Client: The target is an initiator Rep protein WH1 domain-containing protein from Planomicrobium sp. MB-3u-38.
Target sequence: MSKHPIVIQGTSFLQAKESDLLTEKELAIVLEIVSMVDSTDEDDKDYEWSVQEWYEILGITGSNRDLQFKNIFQDLMMKIVEIPREGRGWLLTHWISSVLYSKNTETVKIGLTPELRPYFLHLKHSLKLE
Starting minibinder: MEKEEFFNFLRSKHPELARELSELLDINVEENQEEFLEKLRKILEKIREMSDEDLEEFNRLSAGYLPEFLRRFFRRQIRRFRKRRRRRRRRRRR

Folding the sequences together gives this model.
């Protein structure tokens, strides 16, 4: 019916009335990124995994594994995130800015939108992981 | 039978953790993400209190019983908890 962004306020990211909530697999992606972020990281830090790690985490089996992987991340990247700016408007963005699959090395490099880094760190802190 | 071994270990040594983890696994993540995350926080607090021996057993016995993303997540966090314990012990020795 309508496209509504996911609005993040603190650790609560379920403000939209639409079906654009994170699936279990998408939450797994977010939690993996939370595990990797560190408060000492620079704003443009990318994070790297083997693609085999992602197949295990996401339960991807069978044929065309890289297509299955791509589709899950594409679905997450299509979800719009809204960050309110305290009376100065809003920012529309995405959970992650880029996913680079390197076939030759079988690695995946994930980039975060810089404005979302504080929210990943906040979620990490609220789960008391640091 | 391996499912029973994991929960038997937890119930005998960490009964609150066993209950909290069982409840977490029953949560519909796609409908109750905030509840899932709050329960996850409580579980992590209890895991942080476990001895190194029990943390190793947790990692070993949980394979195949937890969703893989949770198992991997807990394994990563347990590694970080134990690393911090080693640093605190080193500082106290100085």
């Amino acid at each position: 019916m309508s496209k509504h962004p996911i609005v993040i306020q603190g650790t609560s990211f379920l403000q939209a009335k639409e079906s654009d909530l994170l699936t279990e697999k998408e939450l797994a992606i977010v939690l993996e990124i939370v595990s990797m972020v560190d408060s000492t990281d620079e704003d443009d830090k990318d994070y790297e995994w083997s693609v085999q790690e992602w197949y295990e985490i996401l339960g991807i089996t069978g044929s065309n594994r890289d297509l299955q992987f791509k589709n899950i991340f594409q679905d997450l990247m299509m979800k719009i995130v809204e960050i309110p700016r305290e009376g100065r408007g809003w920012l529309l963005t995405h959970w992650i800015s880029s996913v680079l699959y390197s076939k030759n090395t079988e690695t995946v490099k994930i980039g975060l939108t810089p404005e979302l880094r504080p929210y990943f760190l906040h979620l990490k802190h609220s789960l008391k992981l640091e | 039978m391996e499912k029973e071994e994991f929960f038997n270990f937890l119930r005998s040594k960490h009964p609150e953790l066993a209950r909290e983890l069982s409840e977490l696994l029953d949560i519909n993540v796609e409908e109750n993400q905030e509840e899932f995350l709050e329960k996850l926080r409580k579980i992590l607090e209890k895991i942080r209190e476990m001895s190194d021996e029990d943390l190793e057993e947790f990692n070993r016995l949980s394979a195949g019983y937890l969703p893989e993303f949770l198992r991997r997540f807990f394994r990563r966090q347990i590694r970080r908890f134990r690393k911090r314990r080693r640093r605190r012990r080193r500082r106290r020795r100085r």

Consultant: All structures and binding effects discussed here are inferred by computation, not measured.

Client: The first trial changes the binder's L to K at position 37 and F to D at position 73. What happens?

Consultant: The model finds it far less likely to bind, and the start remains the working design. F73, in helix 5, rests against target L31 and L129, while L37, in helix 3, grazes target L31, L123 and L127. The variant has no reliable pose, probably because charges are costly to bury against leucines.

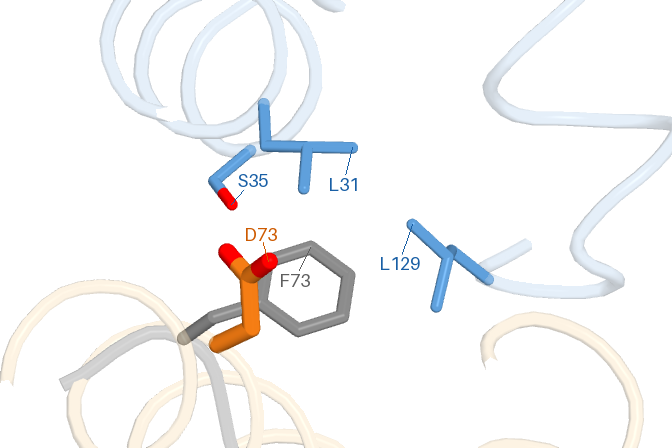
F to D at position 73, overlaid on the earlier pose near target L31, S35 and L129, with the old side chain gray, the new orange and target residues blue. Only one of the repeated predictions is pictured each time, with dashes for its possible hydrogen bonds; the text follows the consensus of the predictions, so the two can differ.

Client: What about V to P at position 29, Q to L at position 33 and F to W at position 69?

Consultant: That is more likely to bind, by the model, and becomes the working design. The pose shifts. Loop residue P29 keeps valine's contact with target L27. L33 trades a hydrogen bond to target L22's backbone for packing against target I6 and L27. The larger W69 adds target L27, L31 and a hydrogen bond to E24. Wider nonpolar coverage may explain the gain, though no edit is isolated.

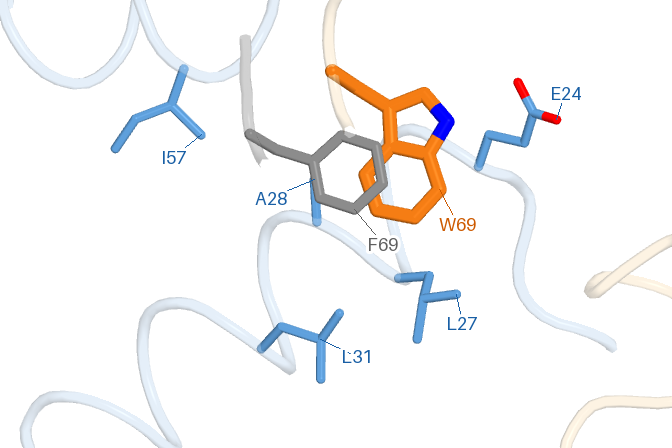
F to W at position 69, with target E24, L27, A28, L31 and I57.

Client: And E to V at position 30, L to M at position 37 and R to M at position 41?

Consultant: Binding becomes much less likely in the model, so none is kept. V30 still touches target L21, M37 moves from target L127 to L31 and L123, and M41 exchanges target S126 for L129. Binder W69 loses its hydrogen bond, but the contacts hardly explain so large a drop.

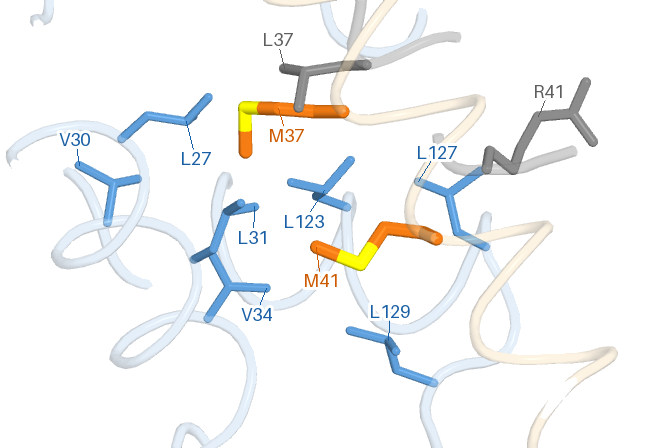
L to M at position 37 and R to M at position 41, with target L31, L123, L127 and L129.

Client: Next come E to D at position 31, R to K at position 72 and R to A at position 84.

Consultant: The model rates this less likely to bind, and the working design stands. Binder position 31 makes no stable contact either way. K72 gains a salt bridge with target E56 but gives up backbone hydrogen bonds to target E56 and I57. A84 cannot keep arginine's bond to target E130's backbone. Those losses may outweigh the new charge pair.

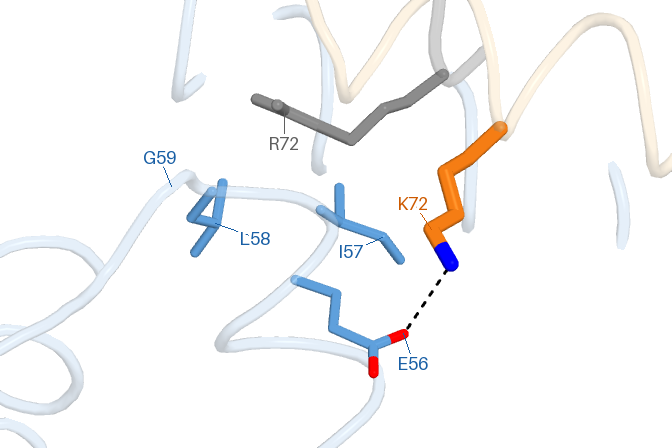
R to K at position 72, with target E56, I57, L58 and G59.

Client: How do E to N at position 34, L to N at position 44 and F to Y at position 73 fare?

Consultant: Together they make binding more likely, by the model, and all enter the working design. N44 replaces packing against target L129 with a hydrogen bond to target L127's backbone, which suits a short amide. Y73 keeps a ring against target L31 but leaves L129. N34 only brushes target F13 and Q15, where glutamate lay against V7. Binder E30 also bonds to target E24's backbone, so backbone recognition may be helping.

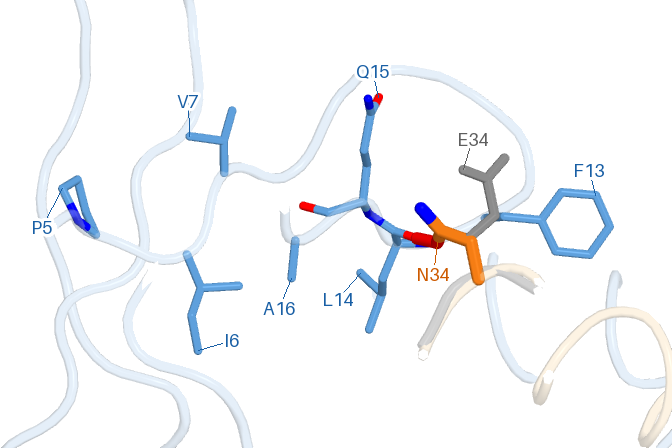
E to N at position 34, with target V7, F13 and Q15 among the nearby residues.

Client: Suppose we change L to M at position 33 and L to R at position 40.

Consultant: By the model, the variant is far less likely to bind, and it is dropped. Binder L33 covers target L27, and binder L40 covers target L31 and L127. No dependable pose emerges after the edits. Arginine's charge among those leucines is a plausible cause, but methionine may contribute.

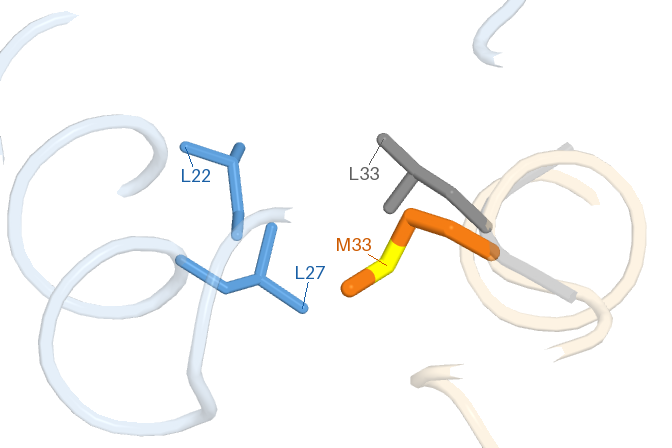
L to M at position 33, overlaid on the earlier pose near target L22 and L27.

Client: What of E to W at position 30 with E to Q at position 45?

Consultant: This pair is also much less likely to bind in the model, leaving the working design unchanged. Binder E30 lies against target T23 and bonds to target E24's backbone, while binder E45 touches target K128. The variant cannot be placed with confidence. Tryptophan lacks the carboxylate that accepts a backbone hydrogen bond, and glutamine removes a favorable charge beside lysine; either could matter.

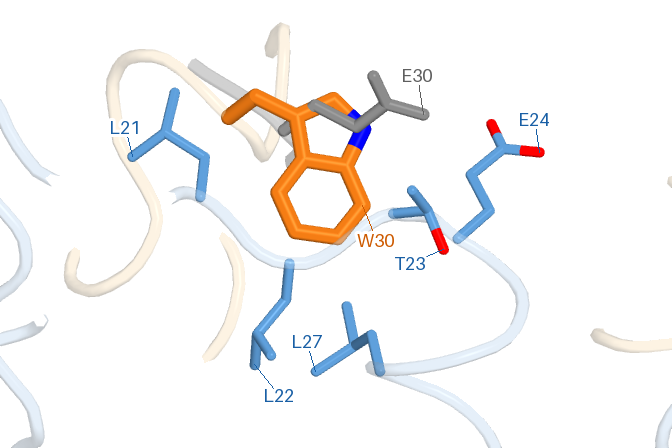
E to W at position 30, overlaid on the earlier pose near target L21, T23 and E24.

Client: And K to E at position 46 with R to N at position 72?

Consultant: The model judges it more likely to bind, making this the working design. Position 46 has no lasting target contact before or after. The shorter N72 keeps the packing and backbone hydrogen bond at target E56 while releasing I57. Elsewhere, binder L33, W69 and F81 pick up target I6, A28 and L129, respectively. The helices may seat better, or the reduced positive charge may help.

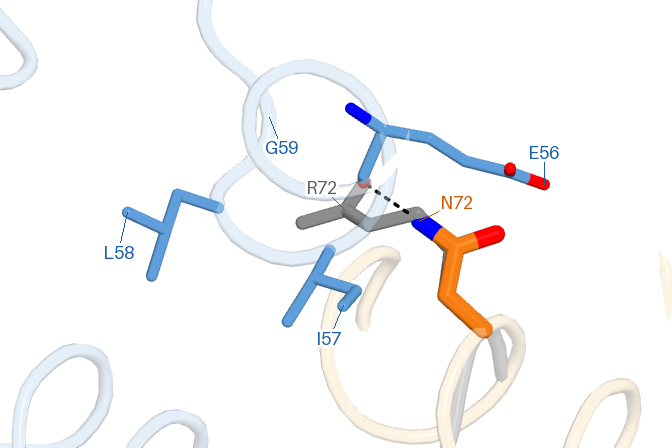
R to N at position 72, with target E56, I57, L58 and G59.

Client: What follows from L to A at position 33, Q to M at position 77 and R to M at position 84?

Consultant: Binding is far less likely, by the model, and the edits are discarded. A33 no longer reaches target I6 or L27. M77 loses glutamine's hydrogen bond to target S35, and M84 loses arginine's to target L129's backbone. Both nonpolar coverage and polar anchoring seem to suffer.

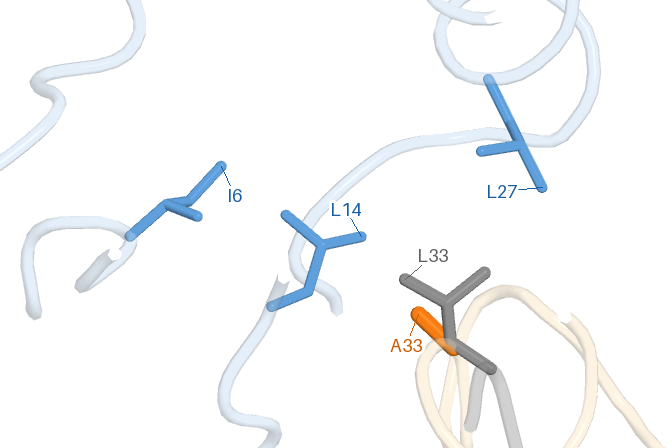
L to A at position 33, with target I6, L14 and L27.

Client: How about E to L at position 30 and L to F at position 40?

Consultant: The model makes that much less likely to bind, so neither carries forward. F40 keeps target L31 and adds L127, but L30 only skims target L21 through T23, without the bond to E24's backbone. Helix 5 sheds contacts too. The missing bond could be responsible, as could the bulkier ring displacing its neighbors.

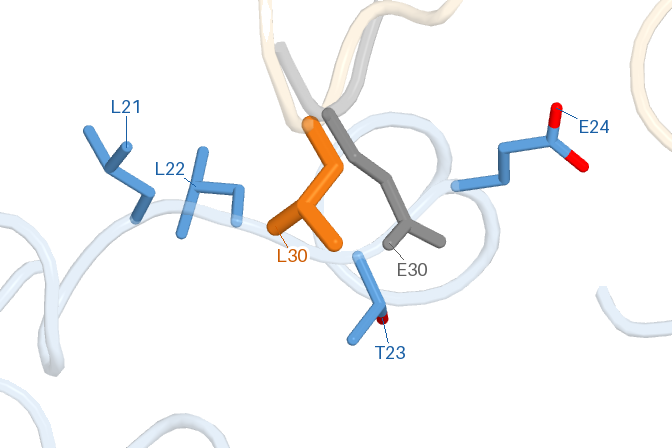
E to L at position 30, with target L21, L22, T23 and E24.

Client: Then L to A at position 17 and N to D at position 32?

Consultant: It is about as likely to bind as before, by the model, and the working design stays. Neither binder position, in helix 2 and the loop respectively, holds a target contact with either side chain, which probably explains the tolerance.

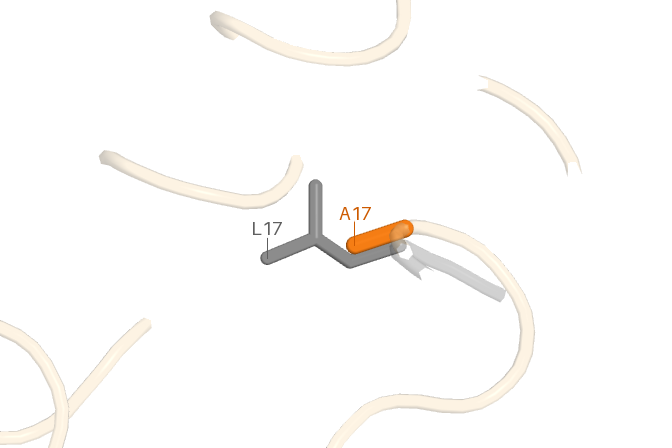
L to A at position 17, with no target residue close enough to draw.

Client: What about R to Q at position 48, R to Y at position 71 and R to G at position 79?

Consultant: The modelled likelihood of binding is essentially unchanged, and the edits are not adopted. Q48 preserves the hydrogen bond to target K128's backbone but loses the one to E130, which binder R84 picks up. Positions 71 and 79 stay out of contact. None of these three arginines appears essential.

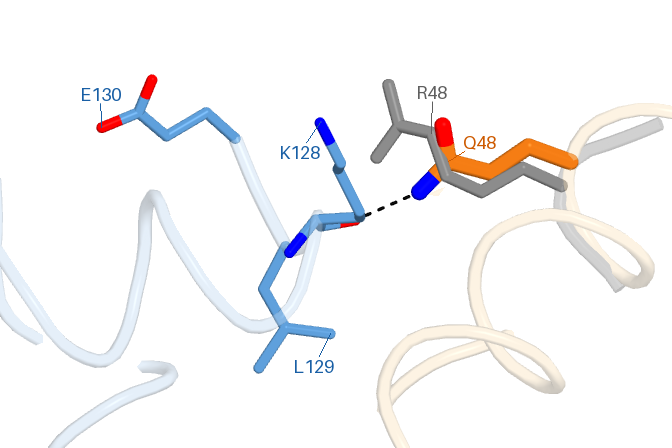
R to Q at position 48, with target K128, L129 and E130.

Client: And N to Y at position 34 with R to M at position 80?

Consultant: That is far less likely to bind, according to the model, and is set aside. In the working design, N34 now bonds to the backbone of target P5 and V7, whereas Y34 merely grazes target Q9. M80 loses arginine's salt bridge with target E32 and its contact with S35. The pair apparently removes polar anchors from both helices.

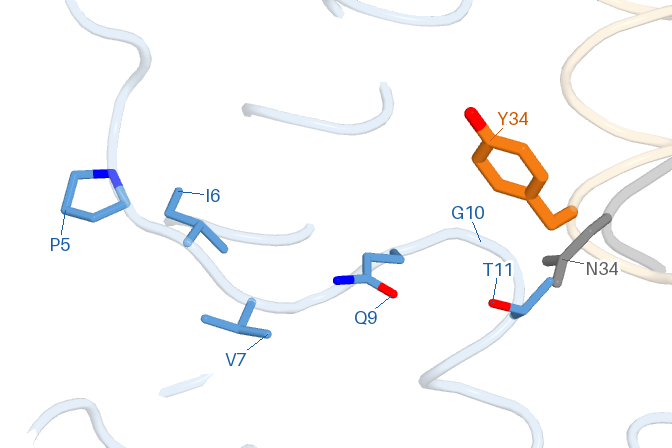
N to Y at position 34, with target P5, I6, V7 and Q9.

Client: How do E to A at position 38, R to K at position 76 and Q to L at position 77 do?

Consultant: They leave the design less likely to bind in the model and are not retained. Binder E38 has only faint contacts to lose, and K76 preserves both salt bridges, with target E32 and E53. L77 cannot hydrogen-bond to target S35 and scarcely reaches L129, making it the likeliest cause.

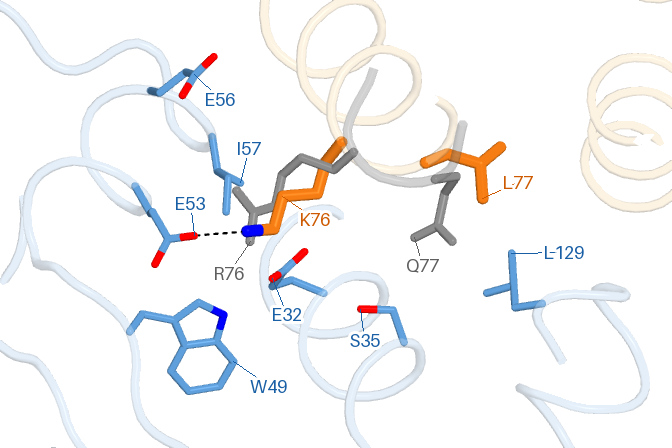
R to K at position 76 and Q to L at position 77, with target E32, S35, E53 and L129.

Client: What about F to W at position 36, E to D at position 38 and R to G at position 41?

Consultant: By the model, binding is about equally likely, so the working design holds. W36 extends from target L27 onto L31, and D38 makes no stable contact. G41 gives up most of arginine's packing against target Q9 and S126 through K128. The larger ring might offset that loss, or R41 may simply matter little.

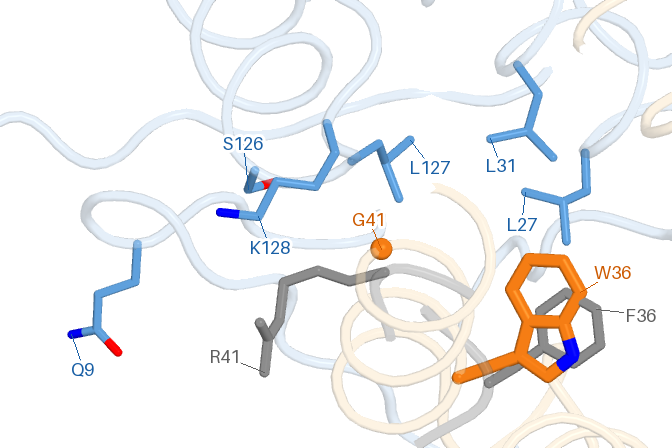
R to G at position 41 and F to W at position 36, with target Q9, L27, L31 and S126 through K128.

Client: And F to W at position 36 and R to G at position 41, with K to E at position 83?

Consultant: Again it is neither clearly more nor less likely to bind in the model, and nothing is kept. W36 and G41 behave as before, and position 83 stays clear of the target. Both variants lose binder L33's and N34's contacts with target I6 while gaining others, suggesting some flexibility at that edge.

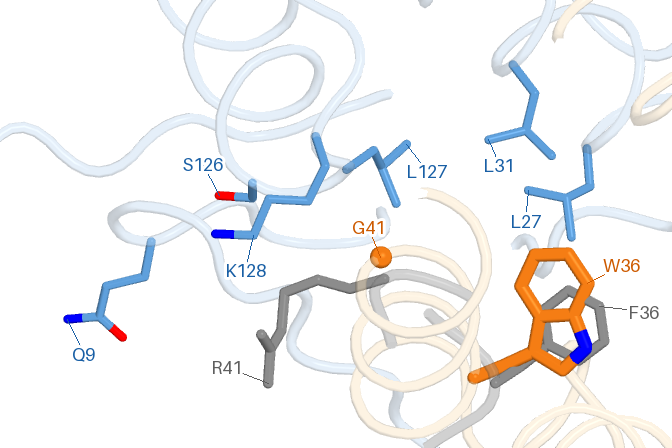
R to G at position 41 and F to W at position 36, with target L27, L31, L127 and K128.

Client: Which design comes out best overall?

Consultant: The working design from trial 8, which carries the edits of trials 2, 5 and 8. By the model, it is far more likely to bind than the start, with a confidently predicted interface.
Final sequence: MEKEEFFNFLRSKHPELARELSELLDINPEENLNEFLEKLRKINEEIREMSDEDLEEFNRLSAGYLPEWLRNYFRRQIRRFRKRRRRRRRRRRR

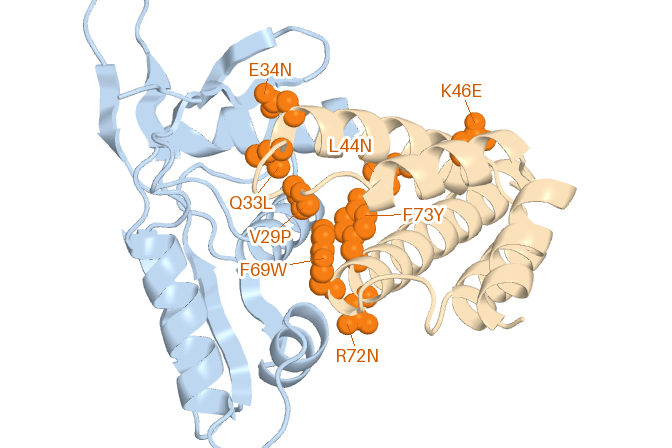
The final complex, with the target pale blue, the binder pale orange and side chains that differ from the start as orange spheres.

Client: What does this target want from a binder?

Consultant: The predictions favor a nonpolar center with polar anchors around it, though grouped edits leave individual contributions uncertain. Binder P29, L33, F36, L37, L40 and F81 cover target I6, I8, L27, L31, L127 and L129, joined by aromatic rings at positions 69 and 73.

Around them, the predictions favor hydrogen bonds to the target's backbone from binder E30, N34, N44, N72 and R84, plus arginine or glutamine at position 48. Binder Q77 bonds to target S35, and positive side chains at positions 76 and 80 face target E32, with 76 also reaching E53.

They disfavor variants that put charge at binder positions 37, 40 or 73, replace L33, or swap the polar groups at 30, 77, 80 or 84 for nonpolar ones. Extra hydrophobicity appears useful mainly where it meets a nonpolar surface without sacrificing a polar anchor.